# A nanobody against a DUF3437 domain-containing protein

Target, a DUF3437 domain-containing protein from Opisthokonta: MFQKRFYEWSRESDERIRHAGVLALSAIVLAYPYSVPSFLPEVLMQLCPHTSDKQPMQGTAKKALSEFKRTHQDSWHEHKMQFSEDQLSILTDLLVSPNYYV

Starting nanobody: QVQLQESGGGLEQAGDSLRLSCAASGLTSSNNTAGWFRQAPGKEREFVAYIDSGGVLTYYTNSVKGRFTISRDNAKNTVYLQMNSLKPEDTAVYYCARFVFREVGSSLDVSEYWGQGTQVTVSS

Computed backbone of the complex, before any changes:
């Protein structure tokens, strides 16, 4: 299963392998800018911890999540129904940042 | 049937520039990532550059950072590799690849497609 393999890579201590995993998870998120297929909430949960990872993993994860927020915001009332309450809590905490206040 | 066609390869001098193209036919989905890979004689195929389906993230192997730029035009279903400041060690067959994500039941599936390659030769 490709998602499980990408997740395993993202947990490796070797930074090159870990970044490849984070890039792969990010690629899945970025492939669905206007929809939430059934696997996407878990991919997002697998990606979220990397916002506190070392560079370049941190930058990659933050950019993918920022783009997710940007492209899903207009339909968020509908899209959020695909997520559990725990997943929404984690995701909301990460997407609310001082840099998003205008 | 999905087919990838690379073009733009050729013989160049060190320091020159070259642009490779990878046109896809039969690909009905825009939710694919793309990559360029290369294989020099006697060596294994190696990763060169990556771009996500929307062009938000790019990534390059260290030996080409600052010299090569990957891009895509989704309206033309084409991926490009702009190769500047060419070096003899860039000599290789360049392959493009597309990785297409699909939902199969509740699972993610990934289909990969490869072109046949285009030769790039850089002389000093």
């Amino acid at each position: 299963m490709f998602q499980k393999r990408f997740y395993e890579w993202s947990r490796e201590s070797d930074e090159r392998i870990r970044h490849a995993g984070v890039l792969a998870l990010s690629a899945i998120v970025l492939a669905y800018p206007y929809s939430v297929p059934s696997f996407l909430p878990e991919v997002l949960m697998q990606l979220c911890p990397h916002t506190s990872d070392k560079q370049p993993m941190q930058g990659t994860a933050k950019k993918a999540l920022s783009e997710f927020k940007r492209t899903h915001q207009d339909s968020w009332h509908e899209h959020k129904m695909q997520f559990s309450e725990d997943q929404l809590s984690i995701l909301t905490d990460l997407l609310v940042s001082p840099n998003y206040y205008v | 049937q999905v087919q990838l066609q690379e073009s733009g390869g050729g013989l160049e001098q060190a320091g020159d520039s070259l642009r490779l193209s990878c046109a896809a036919s039969g690909l009905t989905s825009s939710n694919n990532t793309a990559g360029w890979f290369r294989q020099a004689p006697g060596k294994e195929r190696e990763f060169v550059a990556y771009i996500d389906s929307g062009g938000v993230l790019t990534y390059y192997t260290n030996s080409v950072k600052g010299r090569f730029t990957i891009s895509r035009d989704n309206a033309k279903n084409t991926v490009y590799l702009q190769m500047n400041s060419l070096k003899p060690e860039d000599t290789a067959v360049y392959y493009c690849a597309r990785f297409v994500f699909r939902e199969v039941g509740s699972s993610l599936d990934v289909s990969e497609y490869w072109g046949q390659g285009t030769q790039v030769t850089v002389s000093s």

The target site was largely helical, with a hydrophobic stretch of L23, A24, A27, I28, L30 and A31. Nearby lay F2 and F6, the loop residues Y32, P37 and S38, then F39, K63 and E67. Numbering runs sequentially along each chain, without an antibody scheme. Edits refer to the nanobody, and target residues are marked as such.

The structures and binding effects here are a prediction model's plausible guesses, and none was measured.

## CDR contacts along the central helix

Step 1, S53I/S106G, was predicted to weaken binding. In CDR2, S53 had hydrogen-bonded to the backbone of target L30. Isoleucine, lacking a hydroxyl, rested on target A31 instead, and nearby V56 lost target L30. In CDR3, G106 gained a backbone hydrogen bond to target S38. Extra bulk at 53 may have disturbed CDR2.

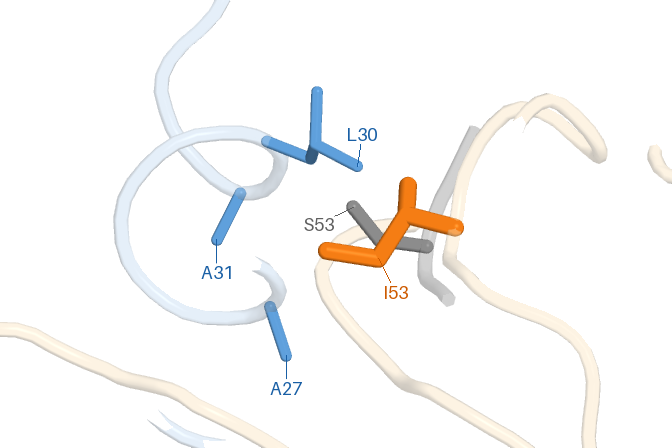
S53I near target A27, L30 and A31, with the old side chain gray, the new one orange and target residues blue. Each close-up shows one of several predicted models, with close polar atoms joined by dashes; a bond that most other predictions lack is treated as absent in the text.

Step 2, Y59I/F101N, was strongly disfavored by the calculation. Y59 in CDR2 had lain against target H19 and L23, while F101 in CDR3 covered target A27, I28, A31 and Y32. The variant could not be placed reliably. A small polar asparagine probably suited that hydrophobic patch poorly, although either lost ring could have mattered.

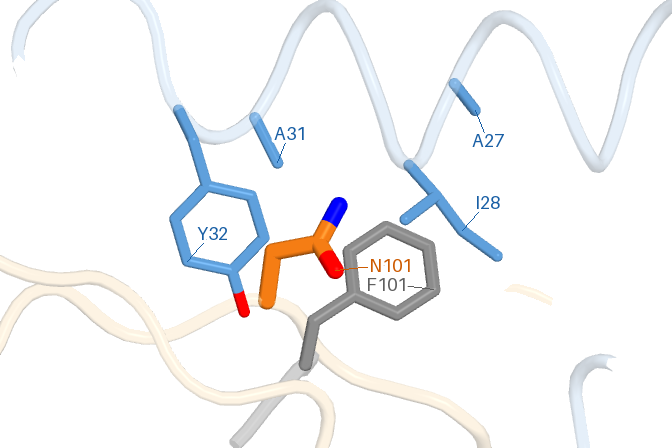
F101N with target A27, I28, A31 and Y32.

In step 3, T33I/S107G left computed binding about unchanged. Isoleucine in CDR1 met target A27 as threonine had, and glycine gave up most of the contact with target M1. Binder Y50 gained a hydrogen bond to the target L23 backbone, while D109 and V110 reached target F2 and F6, respectively. Despite these additions, the starting design remained the running best.

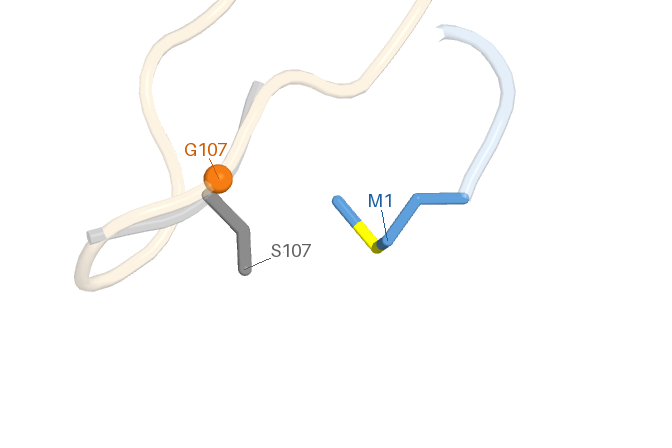
S107G beside target M1.

## The CDR2 tip and the CDR3 loop

With V56Q/G105L in step 4, computed binding fell sharply. V56 had sat among target L30, K63 and E67, its backbone hydrogen-bonded to K63, whereas G105 only grazed target S38. No dependable pose emerged. Glutamine may have fitted worse than compact valine, or CDR3 may have needed glycine's flexibility.

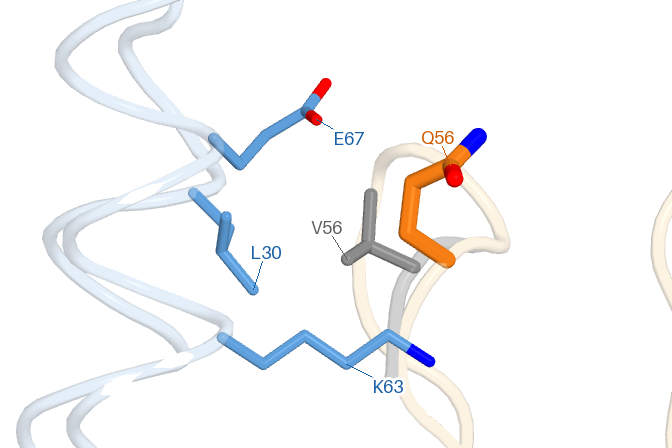
V56Q laid onto the earlier design's pose, with target L30, K63 and E67.

Step 5, S106L/L108W, was predicted to be very harmful. S106 had only skimmed the target, but L108 had nestled against target I28 and F39. The new arrangement was uncertain. Both edits added bulk, and tryptophan may have been a poor shape for leucine's spot.

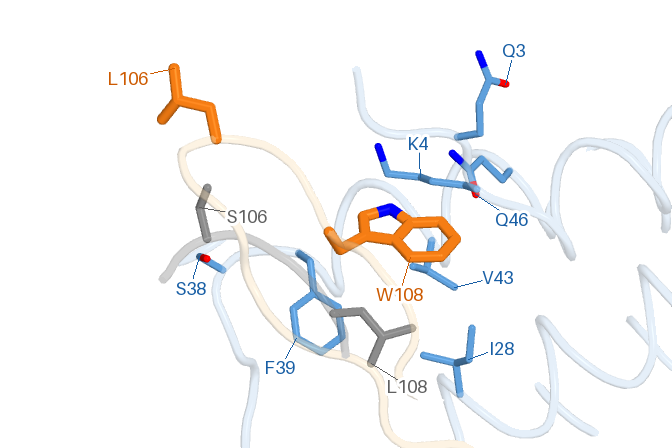
L108W and S106L near target Q3, I28, S38 and F39.

The calculation also heavily disfavored N31I/E103A in step 6. N31 in CDR1 had touched target A31. E103 had lain against target P37 and F39 and hydrogen-bonded to both the backbone and side chain of target S38. The variant's position was unresolved, but alanine cannot make such side-chain bonds, a plausible cause.

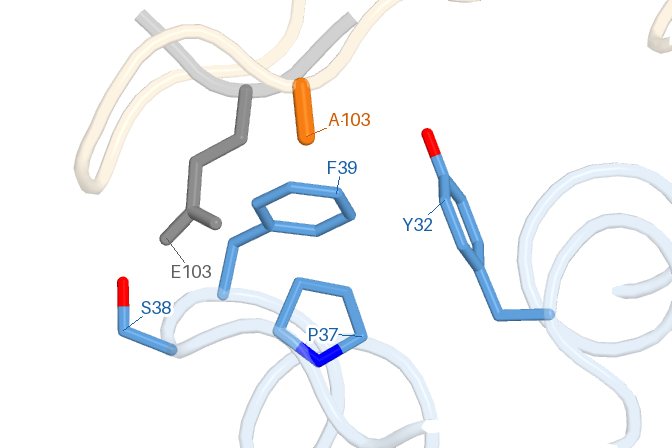
E103A with target Y32, P37, S38 and F39.

Step 7, S106G/L108S, was computed to be highly unfavorable. Again the model found no trustworthy pose. S106 had little contact to lose, whereas serine at 108 removed leucine's hydrophobic cover for target I28 and F39. Together with step 5, this suggested a need for a medium-sized nonpolar group there, although position 106 changed both times.

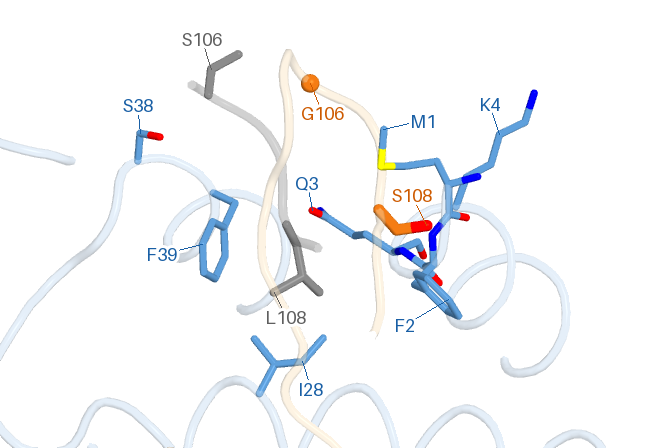
L108S and S106G laid onto the earlier design's pose, near target F2, I28, S38 and F39.

## CDR1 and CDR2 around target A27

Step 8, T33M/S107G, was predicted to strengthen binding and became the running best. M33 kept target A27 and extended to target A24. As in step 3, G107 made little contact and Y50 bonded to the target L23 backbone. The two variants differed only at 33, so methionine outperformed isoleucine, perhaps because its longer, flexible chain fitted better over the small alanines.

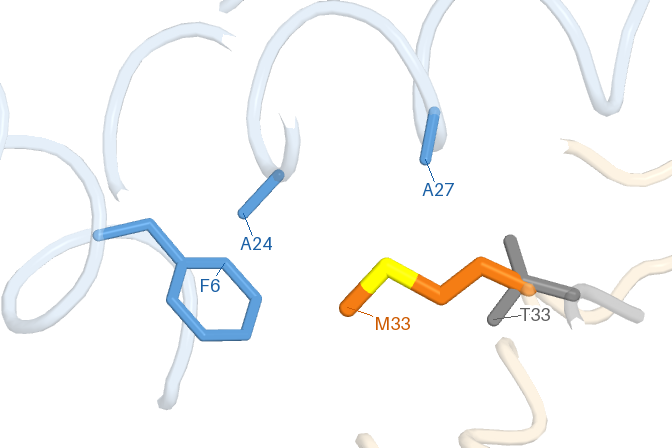
T33M with target F6, A24 and A27.

In step 9, S53V/D109H sent computed binding far down. S53 and D109 had only brushed the target in the running best. V53 now pressed on target A31, H109 met target F2, and binder N31 gained a hydrogen bond to target Y32. These added contacts did not explain the decline.

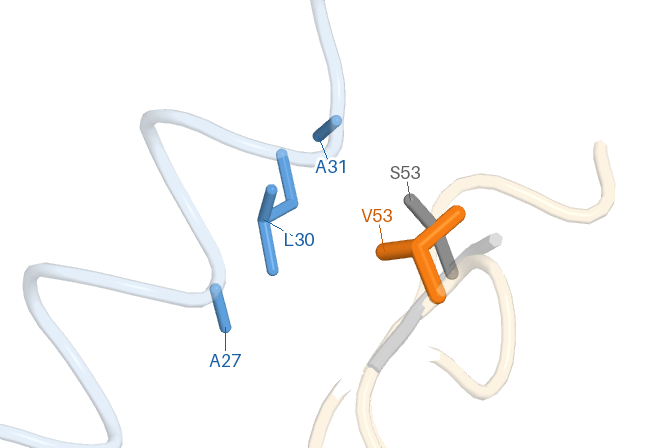
S53V near target A27, L30 and A31.

Step 10, Y50K/V56I, was predicted to weaken binding greatly. Y50 in CDR2 had rested on target L23 and A27 besides making its hydrogen bond, and V56 still lay by target L30. No reliable pose was obtained. Isoleucine added just one carbon, whereas lysine brought a charge to a nonpolar surface, making it the likelier culprit.

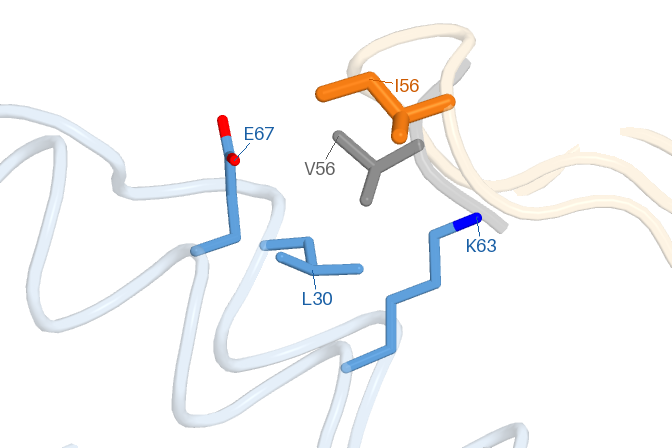
V56I laid onto the earlier design's pose, with target L30, K63 and E67.

Step 11, S53R/Y59N, was computed to be very unfavorable. R53 reached target A31 and P33, which serine had scarcely or never touched, while N59 kept target L23 but lost the tyrosine's contact with target H19. Every enlargement at 53 and each removal of the ring at 59 had accompanied a predicted loss, though always with a second edit.

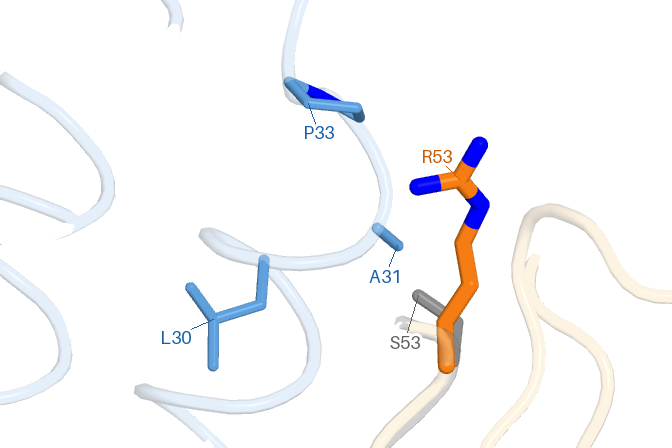
S53R with target L30, A31 and P33.

## CDR2 by target K63 and its partner loops

Computed binding dropped steeply with V56L/V110I in step 12. The two valines had contacted separate patches, V56 around target L30 and V110 at target F2, and the variant had no convincing placement. Both edits were conservative, so shape may have mattered: leucine branches farther from the backbone than valine does.

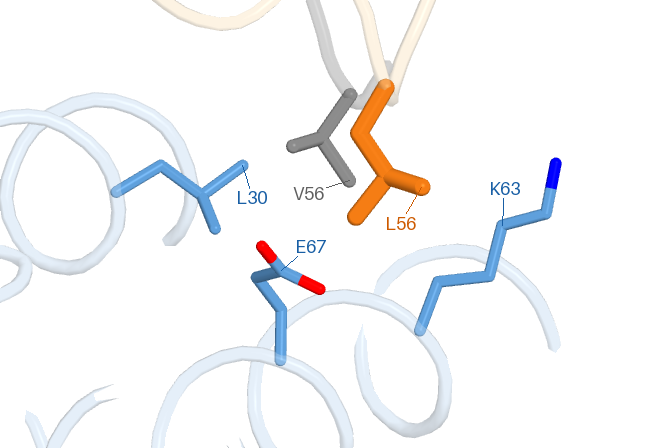
V56L with target L30, K63 and E67.

Step 13, V56K/E103A, was strongly disfavored by the calculation. The pose was uncertain, but lysine would have put a positive charge near target K63, and alanine again removed the group that bonded to target S38. The recurrence of E103A pointed toward the glutamate's importance without isolating it.

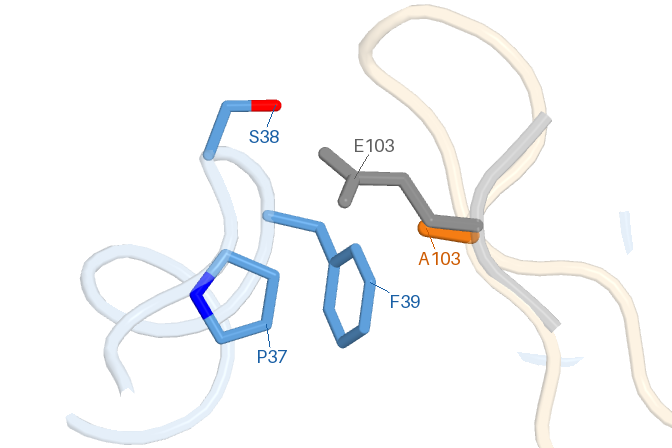
E103A with target P37, S38 and F39.

In step 14, Y50M/V56I was predicted to be helpful and became the running best. M50 lost tyrosine's hydrogen bond and only grazed target L23 and A27. I56 retained target L30, E67 and the backbone bond to K63. Binder D52 gained target A27, L57 traded target K63 for L23, and M33 lost target A24. These shifts gave no clear reason for the gain, but comparison with step 10 showed that methionine was far better tolerated than lysine at 50.

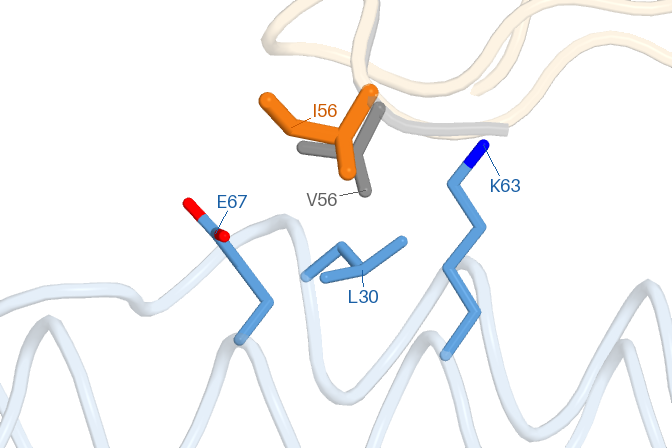
V56I with target L30, K63 and E67.

Computed binding went up with N32D/M50Y in step 15, giving a new running best. D32 in CDR1 lightly touched target A27 and A31, where asparagine had made no steady contact. The restored Y50 recovered its hydrogen bond and its contacts with target L23 and A27. M33 reached target F6 and A24, and L57 returned from target L23 to K63. The tyrosine plausibly helped, but its share could not be separated from that of D32.

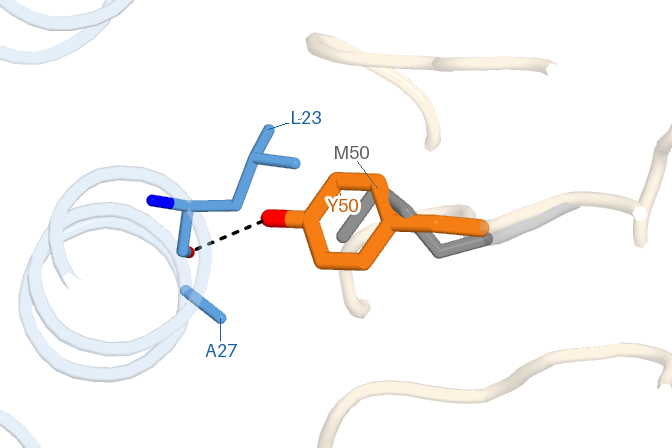
M50Y with target L23 and A27.

Step 16, F101A/L108G, was predicted to be severely harmful. F101 had covered target A27, I28, A31 and Y32, and L108 had met target Q3, I28 and F39. The variant could not be positioned with any certainty, probably because it stripped away both hydrophobic groups flanking target I28.

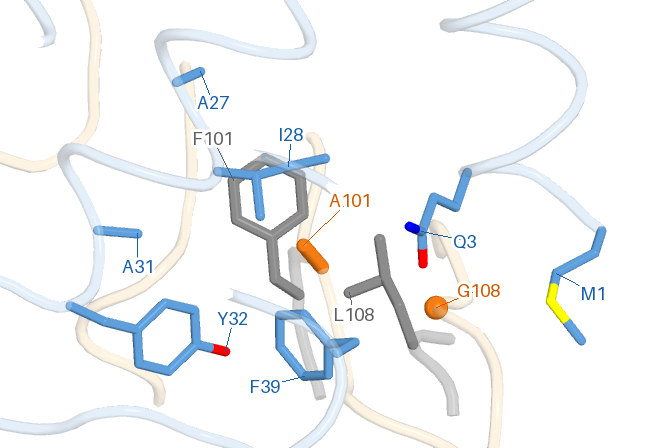
F101A and L108G laid onto the earlier design's pose, near target A27, I28, Y32 and F39.

## The whole interface

The overall best came from step 15 and carried N32D/T33M/V56I/S107G, with Y50 restored. Its modelled interface was confident, and its predicted binding was far better than the starting design's.

Final nanobody: QVQLQESGGGLEQAGDSLRLSCAASGLTSSNDMAGWFRQAPGKEREFVAYIDSGGILTYYTNSVKGRFTISRDNAKNTVYLQMNSLKPEDTAVYYCARFVFREVGSGLDVSEYWGQGTQVTVSS

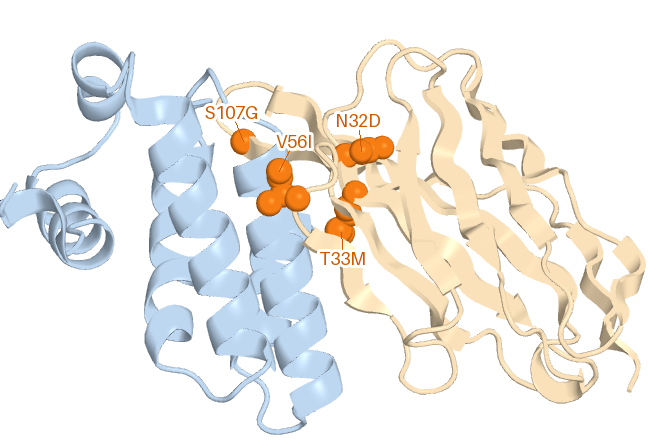
The final complex, with the target pale blue, the binder pale orange and side chains that differ from the start as orange spheres.

Because edits came in pairs, most preferences remained inferences. The predictions favored a nonpolar core of binder F101 and L108 around target I28, with M33 over target A24 and A27. They favored tyrosines at 50 and 59 beside target L23, though methionine was tolerated at 50. Position 56 appeared to need a beta-branched residue, valine or isoleucine, against target L30, and position 103 a glutamate to hydrogen-bond with target S38.

The calculation disfavored designs that enlarged S53, placed lysine at 50, put glutamine, leucine or lysine at 56, shortened F101 or E103, or made L108 much larger or smaller. Overall, it favored close-fitting hydrophobic side chains with a few well-placed hydrogen bonds, and extra contacts alone did not ensure better predicted binding.